Side-chain replacements in a minibinder for RfaH

The target is the bacterial transcription antitermination protein RfaH.

Target sequence: MEAAARHWYLVYSKPRQERLALENLARQGYEAYLPLMRHRRRRGRRWVPTIEPMFPRYLFVRLDRLHDNWAPIRSTIGVATLVRFGQEPARVPDDLVVLFQAREDEDGIQRIPPPDFRPGERVRIVDGPFAGYEAIFQARTGKERVEILLRIAGNATRIQIAPGALEPVA

Starting binder sequence: QKLSPAAQMLFPEFKYAGVVFGLSLEEVLKILNKYAKEMPEDIRKQLKLVEKELKKFYKKYEKAKKKKQ

Backbone model:
């Protein structure tokens, strides 16, 4: 086994305390990483942007198995446990963490690519004056443009919209 | 046989990375195999199950992707 290497390890937080765990690990001098994504959620009759953990209750901490003090992690406020593979702390593949970090925008938040929609697929509009309406995906017409068919007052209308303004209907 | 909680978490992490970055199955398995080489035998057995699930996912994912193009 190679000595003196820093790797990413998996931390399980208390419910809805991923940010608190991140802050407290960082305050203790650990290098920690919580992947976040932008998401749109229905709040009443509106769709609002939210920022959520990409992997709920999970975050990463970077440690040198030989030189770092591991003991404070399990007692850190917001942390439920350091996840284990059997008897060993659970390493996360370092290359995955690198990939997640590389996708962050200038605010440090993951952009989830819009789903590739098929022609005829039902979609829901989540932004703009038609938020909450369902439509039929027609085609991608550009990098940031897709065409949908929306029925308004009995009339079918073709609308150009950003793919990020759509979500699949389950 | 049964995946530990840690192994269960690895599947969505690899799935997300593959989809988000457009990695091929080969590229994803290269990352998984590099990681697995450093693991004890009992963990390597669990990682083979993760590999199996990734292969199933990619079969469906690549088929659906071709249909949309």
């Amino acid at each position: 086994m190679e000595a003196a290497a820093r790797h990413w390890y998996l931390v399980y937080s208390k419910p809805r305390q991923e940010r608190l765990a991140l802050e407290n690990l960082a305050r203790q001098g650990y290098e920690a990483y919580l992947p976040l994504m932008r998401h749109r959620r229905r709040r009443g009759r509106r769709w609002v942007p939210t920022i959520e953990p990409m992997f709920p209750r999970y975050l990463f901490v970077r440690l040198d198995r030989l030189h770092d003090n591991w003991a404070p992690i399990r007692s850190t406020i917001g942390v439920a446990t350091l996840v284990r593979f059997g008897q060993e702390p659970a390493r996360v593949p370092d290359d995955l963490v690198v990939l997640f970090q590389a996708r962050e925008d200038e605010d440090g938040i993951q952009r989830i690519p819009p789903p590739d929609f098929r022609p005829g697929e039902r979609v829901r509009i989540v932004d703009g004056p038609f938020a909450g309406y369902e439509a039929i995906f027609q085609a991608r017409t550009g990098k940031e443009r897709v065409e949908i068919l929306l029925r308004i007052a009995g009339n079918a209308t073709r609308i150009q919209i950003a793919p990020g303004a759509l979500e699949p209907v389950a | 046989q049964k995946l530990s909680p840690a192994a269960q978490m690895l599947f969505p992490e690899f799935k997300y990375a593959g989809v988000v970055f457009g990695l091929s199955l080969e590229e994803v398995l290269k990352i998984l195999n590099k990681y697995a080489k450093e693991m004890p035998e009992d963990i390597r057995k669990q990682l083979k199950l993760v590999e199996k699930e990734l292969k199933k996912f990619y079969k469906k994912y690549e088929k659906a992707k071709k249909k949309k193009q």

All structures and effects on binding here are a prediction model's informed guesses, not measurements.

The first step puts isoleucine in place of the binder's Ala6 and arginine in place of Lys34, and per the model the pair probably lowers affinity. In the starting design, Ala6 of helix 1 rests against the target's Phe85, and Lys34 of helix 2 forms a salt bridge with the target's Asp95. The variant cannot be placed reliably. A branched side chain may crowd Phe85, but neither replacement is tested alone. The starting design remains the baseline, the best design so far.

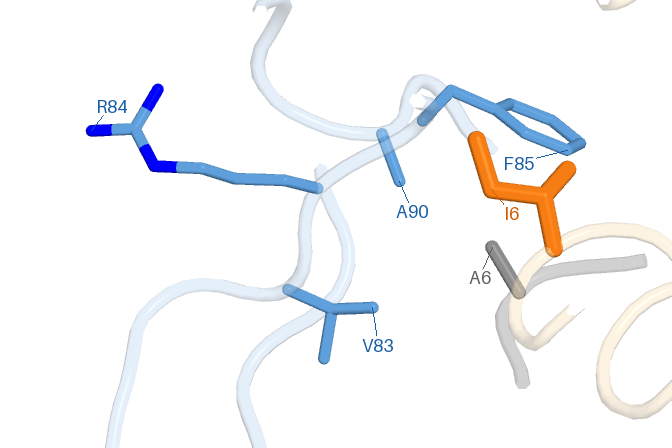
Isoleucine (orange) in place of Ala6 (gray) near the target's Phe85 (blue), with the variant laid onto the earlier pose. Each close-up shows one of several predicted models, with close polar atoms joined by dashes; the text goes by what most predictions agree on, which may be fewer bonds.

If we introduce phenylalanine in place of Tyr35, we can expect looser binding. This helix 2 tyrosine lies against the target's Arg91, Val92 and Pro93 and hydrogen-bonds to the backbone of Arg91. Phenylalanine keeps the ring but lacks the hydroxyl. That loss may matter in this design, although the new pose is too uncertain to establish a cause. The tyrosine stays.

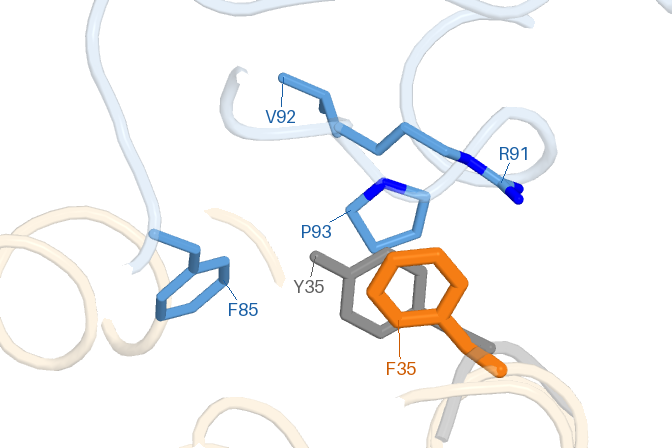
Phenylalanine in place of Tyr35 by the target's Arg91, Val92 and Pro93, laid onto the earlier pose.

With arginine in place of Lys68, predicted affinity rises sharply. At the end of helix 3, the lysine touches the target's Asp116, while the arginine also reaches Arg118. Elsewhere, the binder's Phe21 gains a backbone hydrogen bond with the target's Arg103 and contact with Gln110, and the binder's Leu23 meets the target's Leu99. The modest local change hardly explains so large a gain, which may reflect better seating of the whole binder. This variant becomes the baseline.

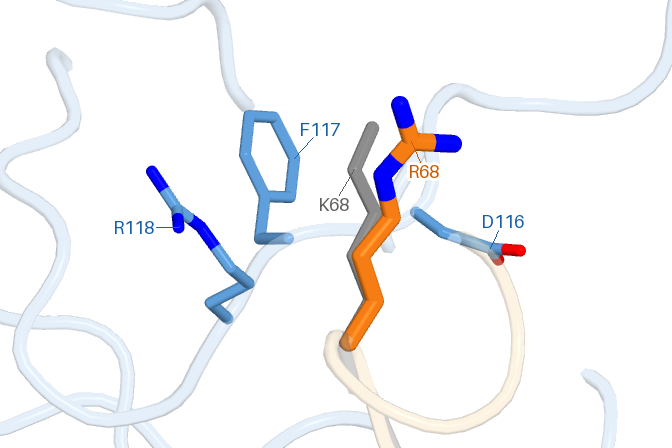
Arginine in place of Lys68 near the target's Asp116 and Arg118, with the old binder laid onto the new pose.

Following the introduction of methionine in place of Glu13, computed binding is enhanced. The helix 1 glutamate touches only the target's Phe55, whereas methionine fits among Phe55, Phe60, Val92, Leu96 and Phe100. A charge is costly to bury among such groups, so a flexible, nonpolar chain plausibly suits the pocket better. Met13 is carried forward.

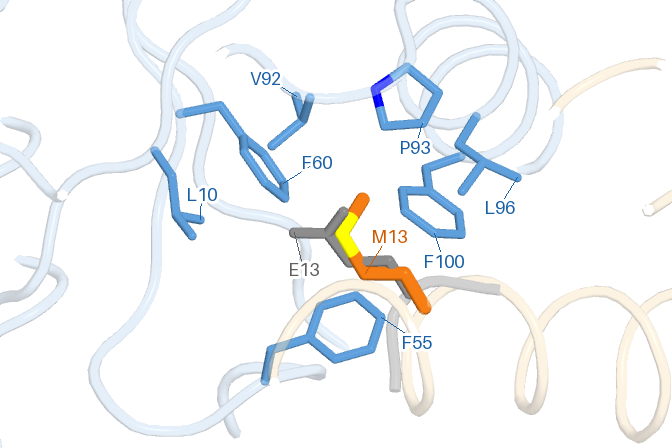
Methionine in place of Glu13 among the target's Phe55, Phe60, Val92, Leu96 and Phe100.

Relative to the baseline, aspartate in place of Ala7 with lysine in place of Tyr35 greatly weakens the predicted association. Ala7 lies against the target's Phe85 and Tyr35 along Arg91 to Pro93, and the variant has no dependable pose. Both replacements bring charge to partly nonpolar surfaces, and the lysine may also be repelled by Arg91. Their shares cannot be separated, and neither is kept.

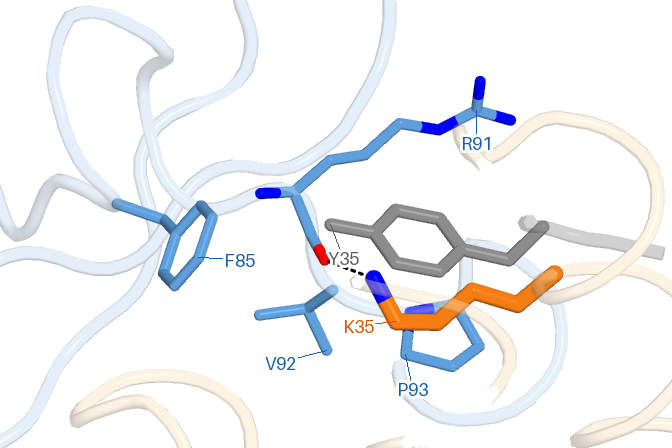
Lysine in place of Tyr35 near the target's Arg91, Val92 and Pro93.

Per the model, leucine in place of Phe21 probably leaves affinity about the same. At the end of helix 1, leucine retains contact with the target's Leu99, Phe100 and Arg103, along with the backbone hydrogen bond to Arg103, but loses Met54 and Gln110. The extra reach of the ring seems dispensable. The baseline stands.

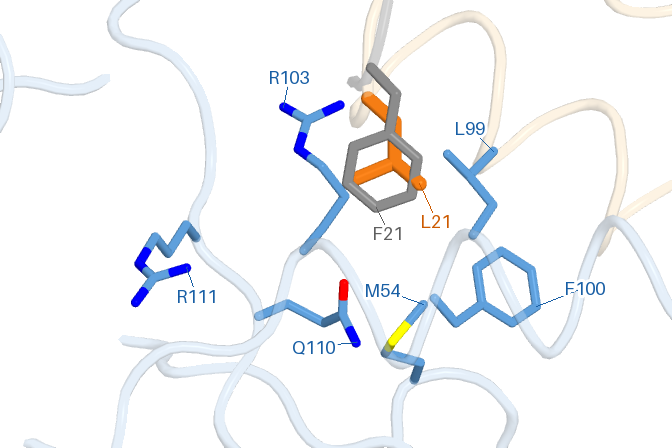
Leucine in place of Phe21 beside the target's Leu99, Phe100 and Arg103.

If we introduce methionine in place of Phe21, isoleucine in place of Leu54 and lysine in place of Arg68, we can expect steady binding. Met21 keeps the same partners as leucine does, and the binder's position 54 has no lasting target contact either way. Lys68 still touches the target's Arg118 but lacks the arginine's backbone hydrogen bond there and its salt bridge with Glu121. The binder's Val20 also leaves the target's Ile112. These contacts appear to count for little, despite the earlier gain with arginine. Nothing is carried forward.

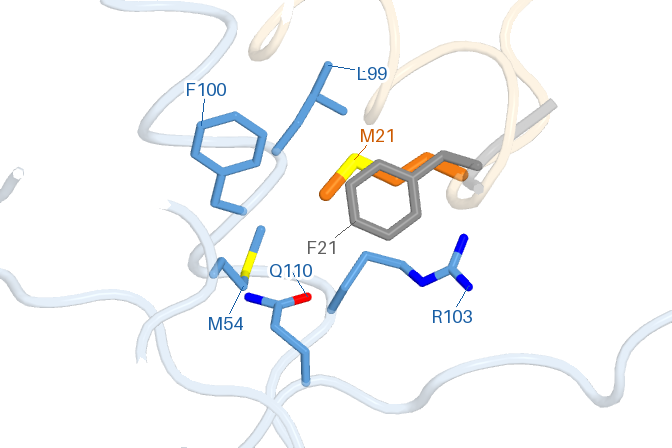
Methionine in place of Phe21 beside the target's Leu99, Phe100 and Arg103.

With leucine in place of Ile43, modelled affinity holds steady. Either isomer meets the target's Phe85 from helix 3. Around that ring, the binder's Ser4 and Asp42 come into contact as Ala6 and Ala7 withdraw, and Val20 again leaves the target's Ile112. The ring apparently accepts more than one packing arrangement, and the baseline is unchanged.

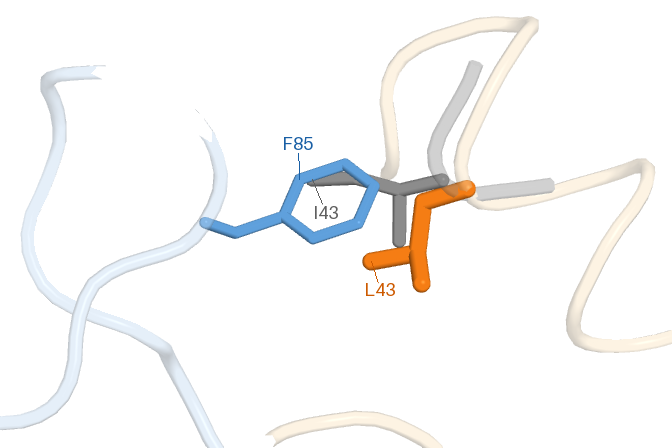
Leucine in place of Ile43 against the target's Phe85.

Following a step with phenylalanine in place of Met9 and tyrosine in place of Phe21, predicted binding is enhanced. In helix 1, Phe9 keeps the methionine's contacts with the target's Leu10, Phe55 and Tyr58 and adds Phe60. Tyr21 stays against the target's Leu99, Phe100 and Arg103 and hydrogen-bonds to Gln110, giving up Met54 and the backbone bond to Arg103. The binder's Met13 gains the target's Pro93, while Leu23 loses Leu99. Fuller aromatic packing or the new polar contact could be responsible, and both replacements enter the baseline.

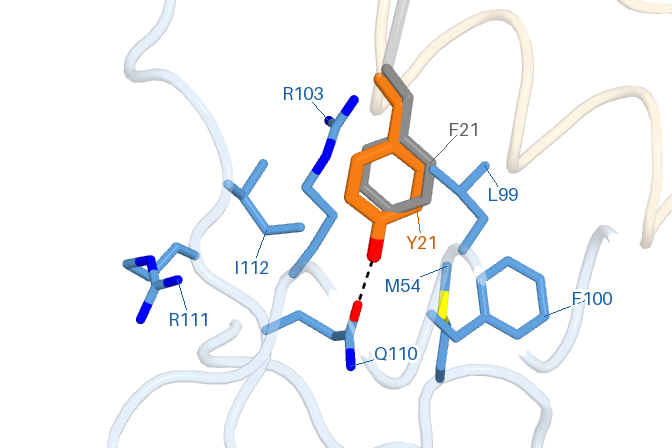
Tyrosine in place of Phe21 near the target's Leu99, Phe100, Arg103 and Gln110.

Relative to this baseline, lysine in place of Pro12, leucine in place of Val20 and valine in place of Ile43 together strengthen the computed association. Lys12 settles against the target's Phe55 and Leu20 against Ile112, partners that the old residues only graze. Val43 stays on the target's Phe85, now joined by the binder's Gln46 and Leu47, while Met13 loses the target's Pro93. Longer side chains may close gaps, and removing proline may steady helix 1, but no single replacement can be credited. All three are carried forward.

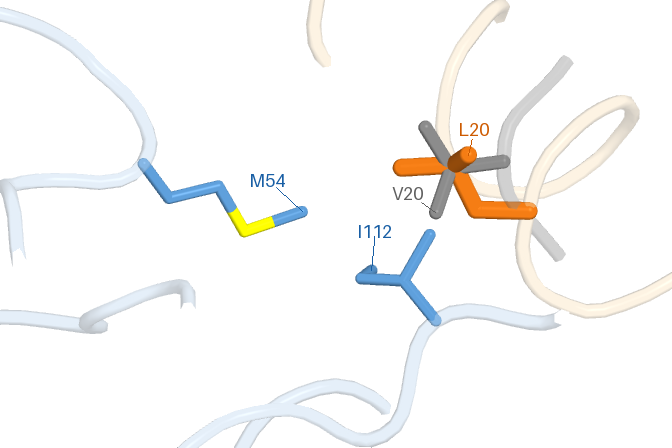
Leucine in place of Val20 near the target's Met54 and Ile112.

Per the model, aspartate in place of Arg68 probably has little effect on affinity. In the current baseline the arginine only brushes the target's Asp116, Arg118 and Glu121, and aspartate only brushes Arg118. Charge reversal is presumably tolerated because this end of the binder is so loosely engaged. Arg68 stays.

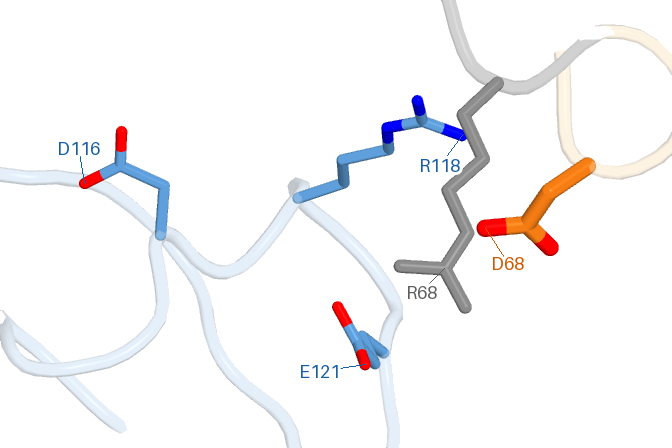
Aspartate in place of Arg68 near the target's Asp116, Arg118 and Glu121.

If we introduce glutamate in place of Arg68, we can expect much the same binding. Glutamate turns the arginine's glancing contact with the target's Arg118 into a salt bridge. An exposed ion pair competes with water, which may be why it brings no clear benefit. The baseline holds.

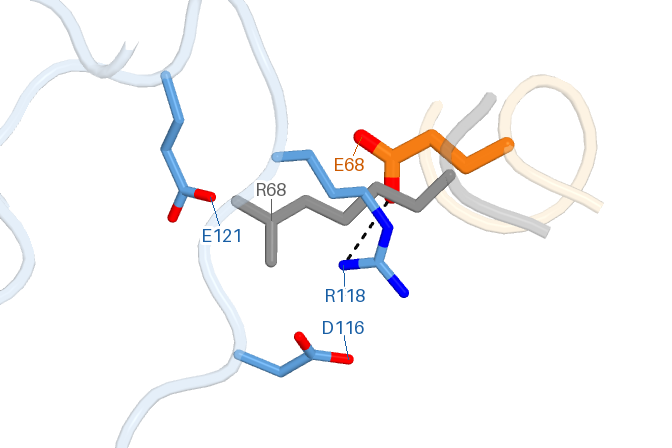
Glutamate in place of Arg68 near the target's Arg118 and Glu121.

With lysine in place of Arg68, predicted affinity is essentially level. Lysine lies more firmly against the target's Arg118 than arginine does and makes a backbone hydrogen bond with it. Since this restores the starting residue, the early advantage of arginine seems not to persist in the improved binder. The replacement is not adopted.

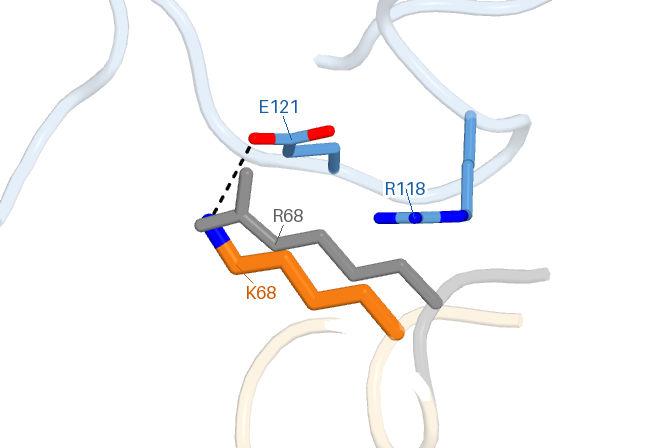
Lysine in place of Arg68 near the target's Arg118 and Glu121, with the old binder laid onto the new pose.

Following the introduction of valine in place of Phe9 and threonine in place of Arg68, modelled binding is about unaltered. Val9 keeps the target's Leu10 and Tyr58 but falls short of Phe55 and Phe60, and Thr68 merely skims Arg118. A smaller nonpolar group may suffice at position 9, perhaps because the binder's Met13 covers the same two phenylalanines. Neither replacement is kept.

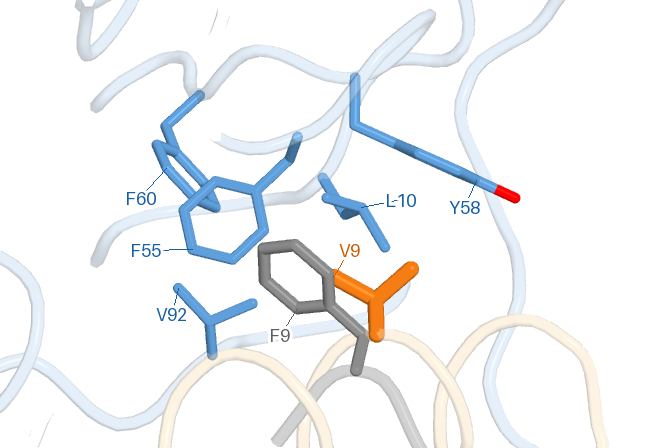
Valine in place of Phe9 among the target's Leu10, Phe55, Tyr58 and Phe60.

Relative to the baseline, alanine in place of Tyr35, aspartate in place of Glu38 and glutamate in place of Asp42 scarcely alter the predicted association. Of the tyrosine's partners on the target, Ala35 retains only Pro93. Asp38 loses the salt bridge with the target's Arg91, and position 42 remains marginal near Gly86 and Gln87. The binder's Tyr16 gains the target's Phe100, and Pro40 and Val43 gain Glu88, while Tyr21 loses Leu99 and Leu47 loses Phe85. The new contacts may compensate, but they do not readily explain why alanine is tolerated here when phenylalanine is unfavorable in the starting design. The baseline is retained.

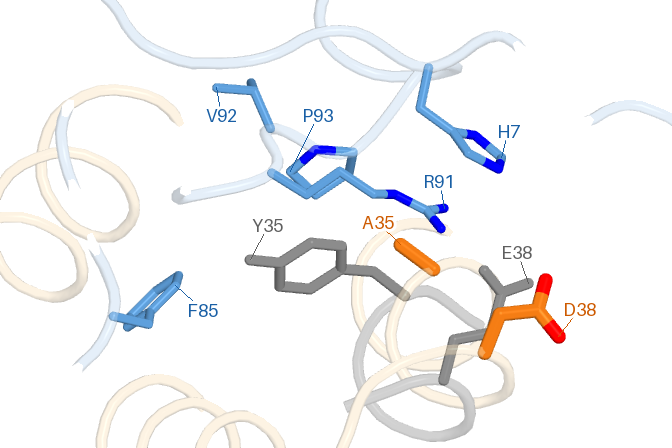
Alanine in place of Tyr35 and aspartate in place of Glu38 near the target's Arg91, Val92 and Pro93.

Per the model, tryptophan in place of Ser4 probably makes little difference to affinity. From the loop before helix 1, serine just reaches the target's Phe85, whereas tryptophan lies against Phe85 and Gly86. Other binder residues already surround that ring, so further cover may add little. Ser4 stays.

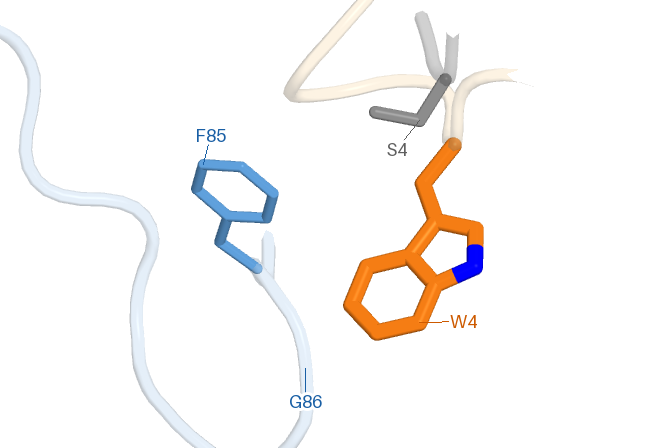
Tryptophan in place of Ser4 beside the target's Phe85 and Gly86.

If we introduce alanine in place of Tyr21, glutamate in place of Lys67 and lysine in place of Arg68, we can expect steady binding. Ala21 keeps the target's Leu99 and Arg103 but loses Met54, Phe100 and the hydrogen bond to Gln110. Its neighbors may make up the difference, as the binder's Ala17 meets Phe100 and Leu20 forms a backbone hydrogen bond with Arg103. Glu67 comes lightly against the target's Arg118, which Lys67 does not hold, and Lys68 rests on Asp116. The baseline is unchanged.

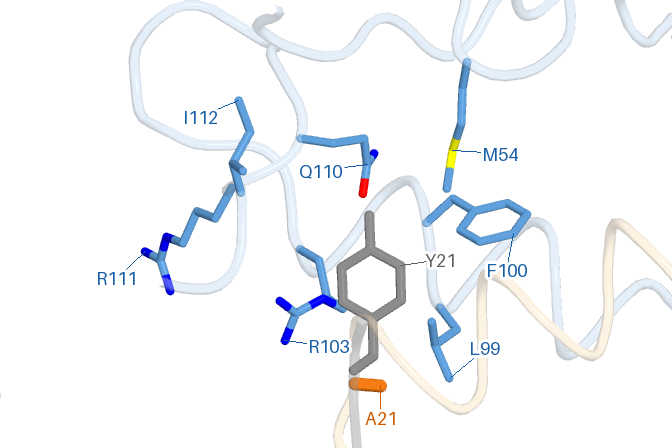
Alanine in place of Tyr21 near the target's Leu99, Phe100, Arg103 and Gln110.

The best design overall is therefore the baseline carrying Phe9, Lys12, Met13, Leu20, Tyr21, Val43 and Arg68. Its interface is modelled with confidence, and it is predicted to bind far better than the starting design.

Final binder sequence: QKLSPAAQFLFKMFKYAGVLYGLSLEEVLKILNKYAKEMPEDVRKQLKLVEKELKKFYKKYEKAKKKRQ

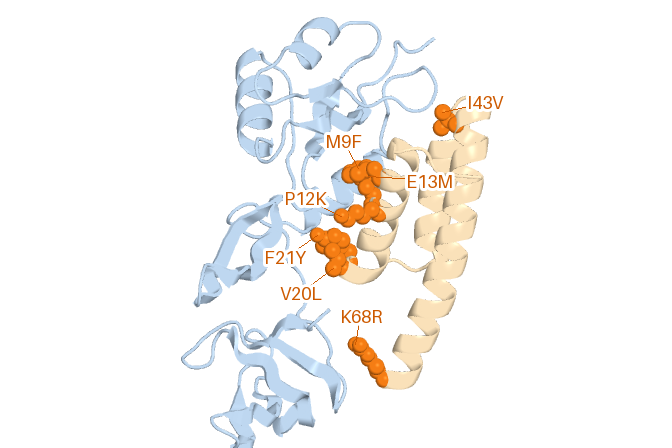
The final complex, with the target pale blue, the binder pale orange and side chains that differ from the start as orange spheres.

The predictions favor a binder whose first helix covers the target's nonpolar surface around Phe55, Phe60, Leu96 and Phe100. The clearest preference is for methionine over glutamate at binder position 13, flanked by nonpolar residues at 9, 10 and 14 and by Tyr16. Phe9 with Tyr21 is favored as a pair, and Lys12, Leu20 and Val43 as a group, although smaller side chains are tolerated at 9 and 21.

The target's Phe85 is well served by alanines at binder positions 6 and 7 and an aliphatic residue at 43. Combinations that add bulk at 6, or charge at 7 and 35, are disfavored. Along the target's Arg91 to Asp95, the binder's Lys34 and Tyr35 are the safest choices, though the tyrosine is not indispensable in every setting. Position 68 accepts either charge once the rest is improved, so the predictions favor nonpolar fit at the center over added salt bridges at the rim.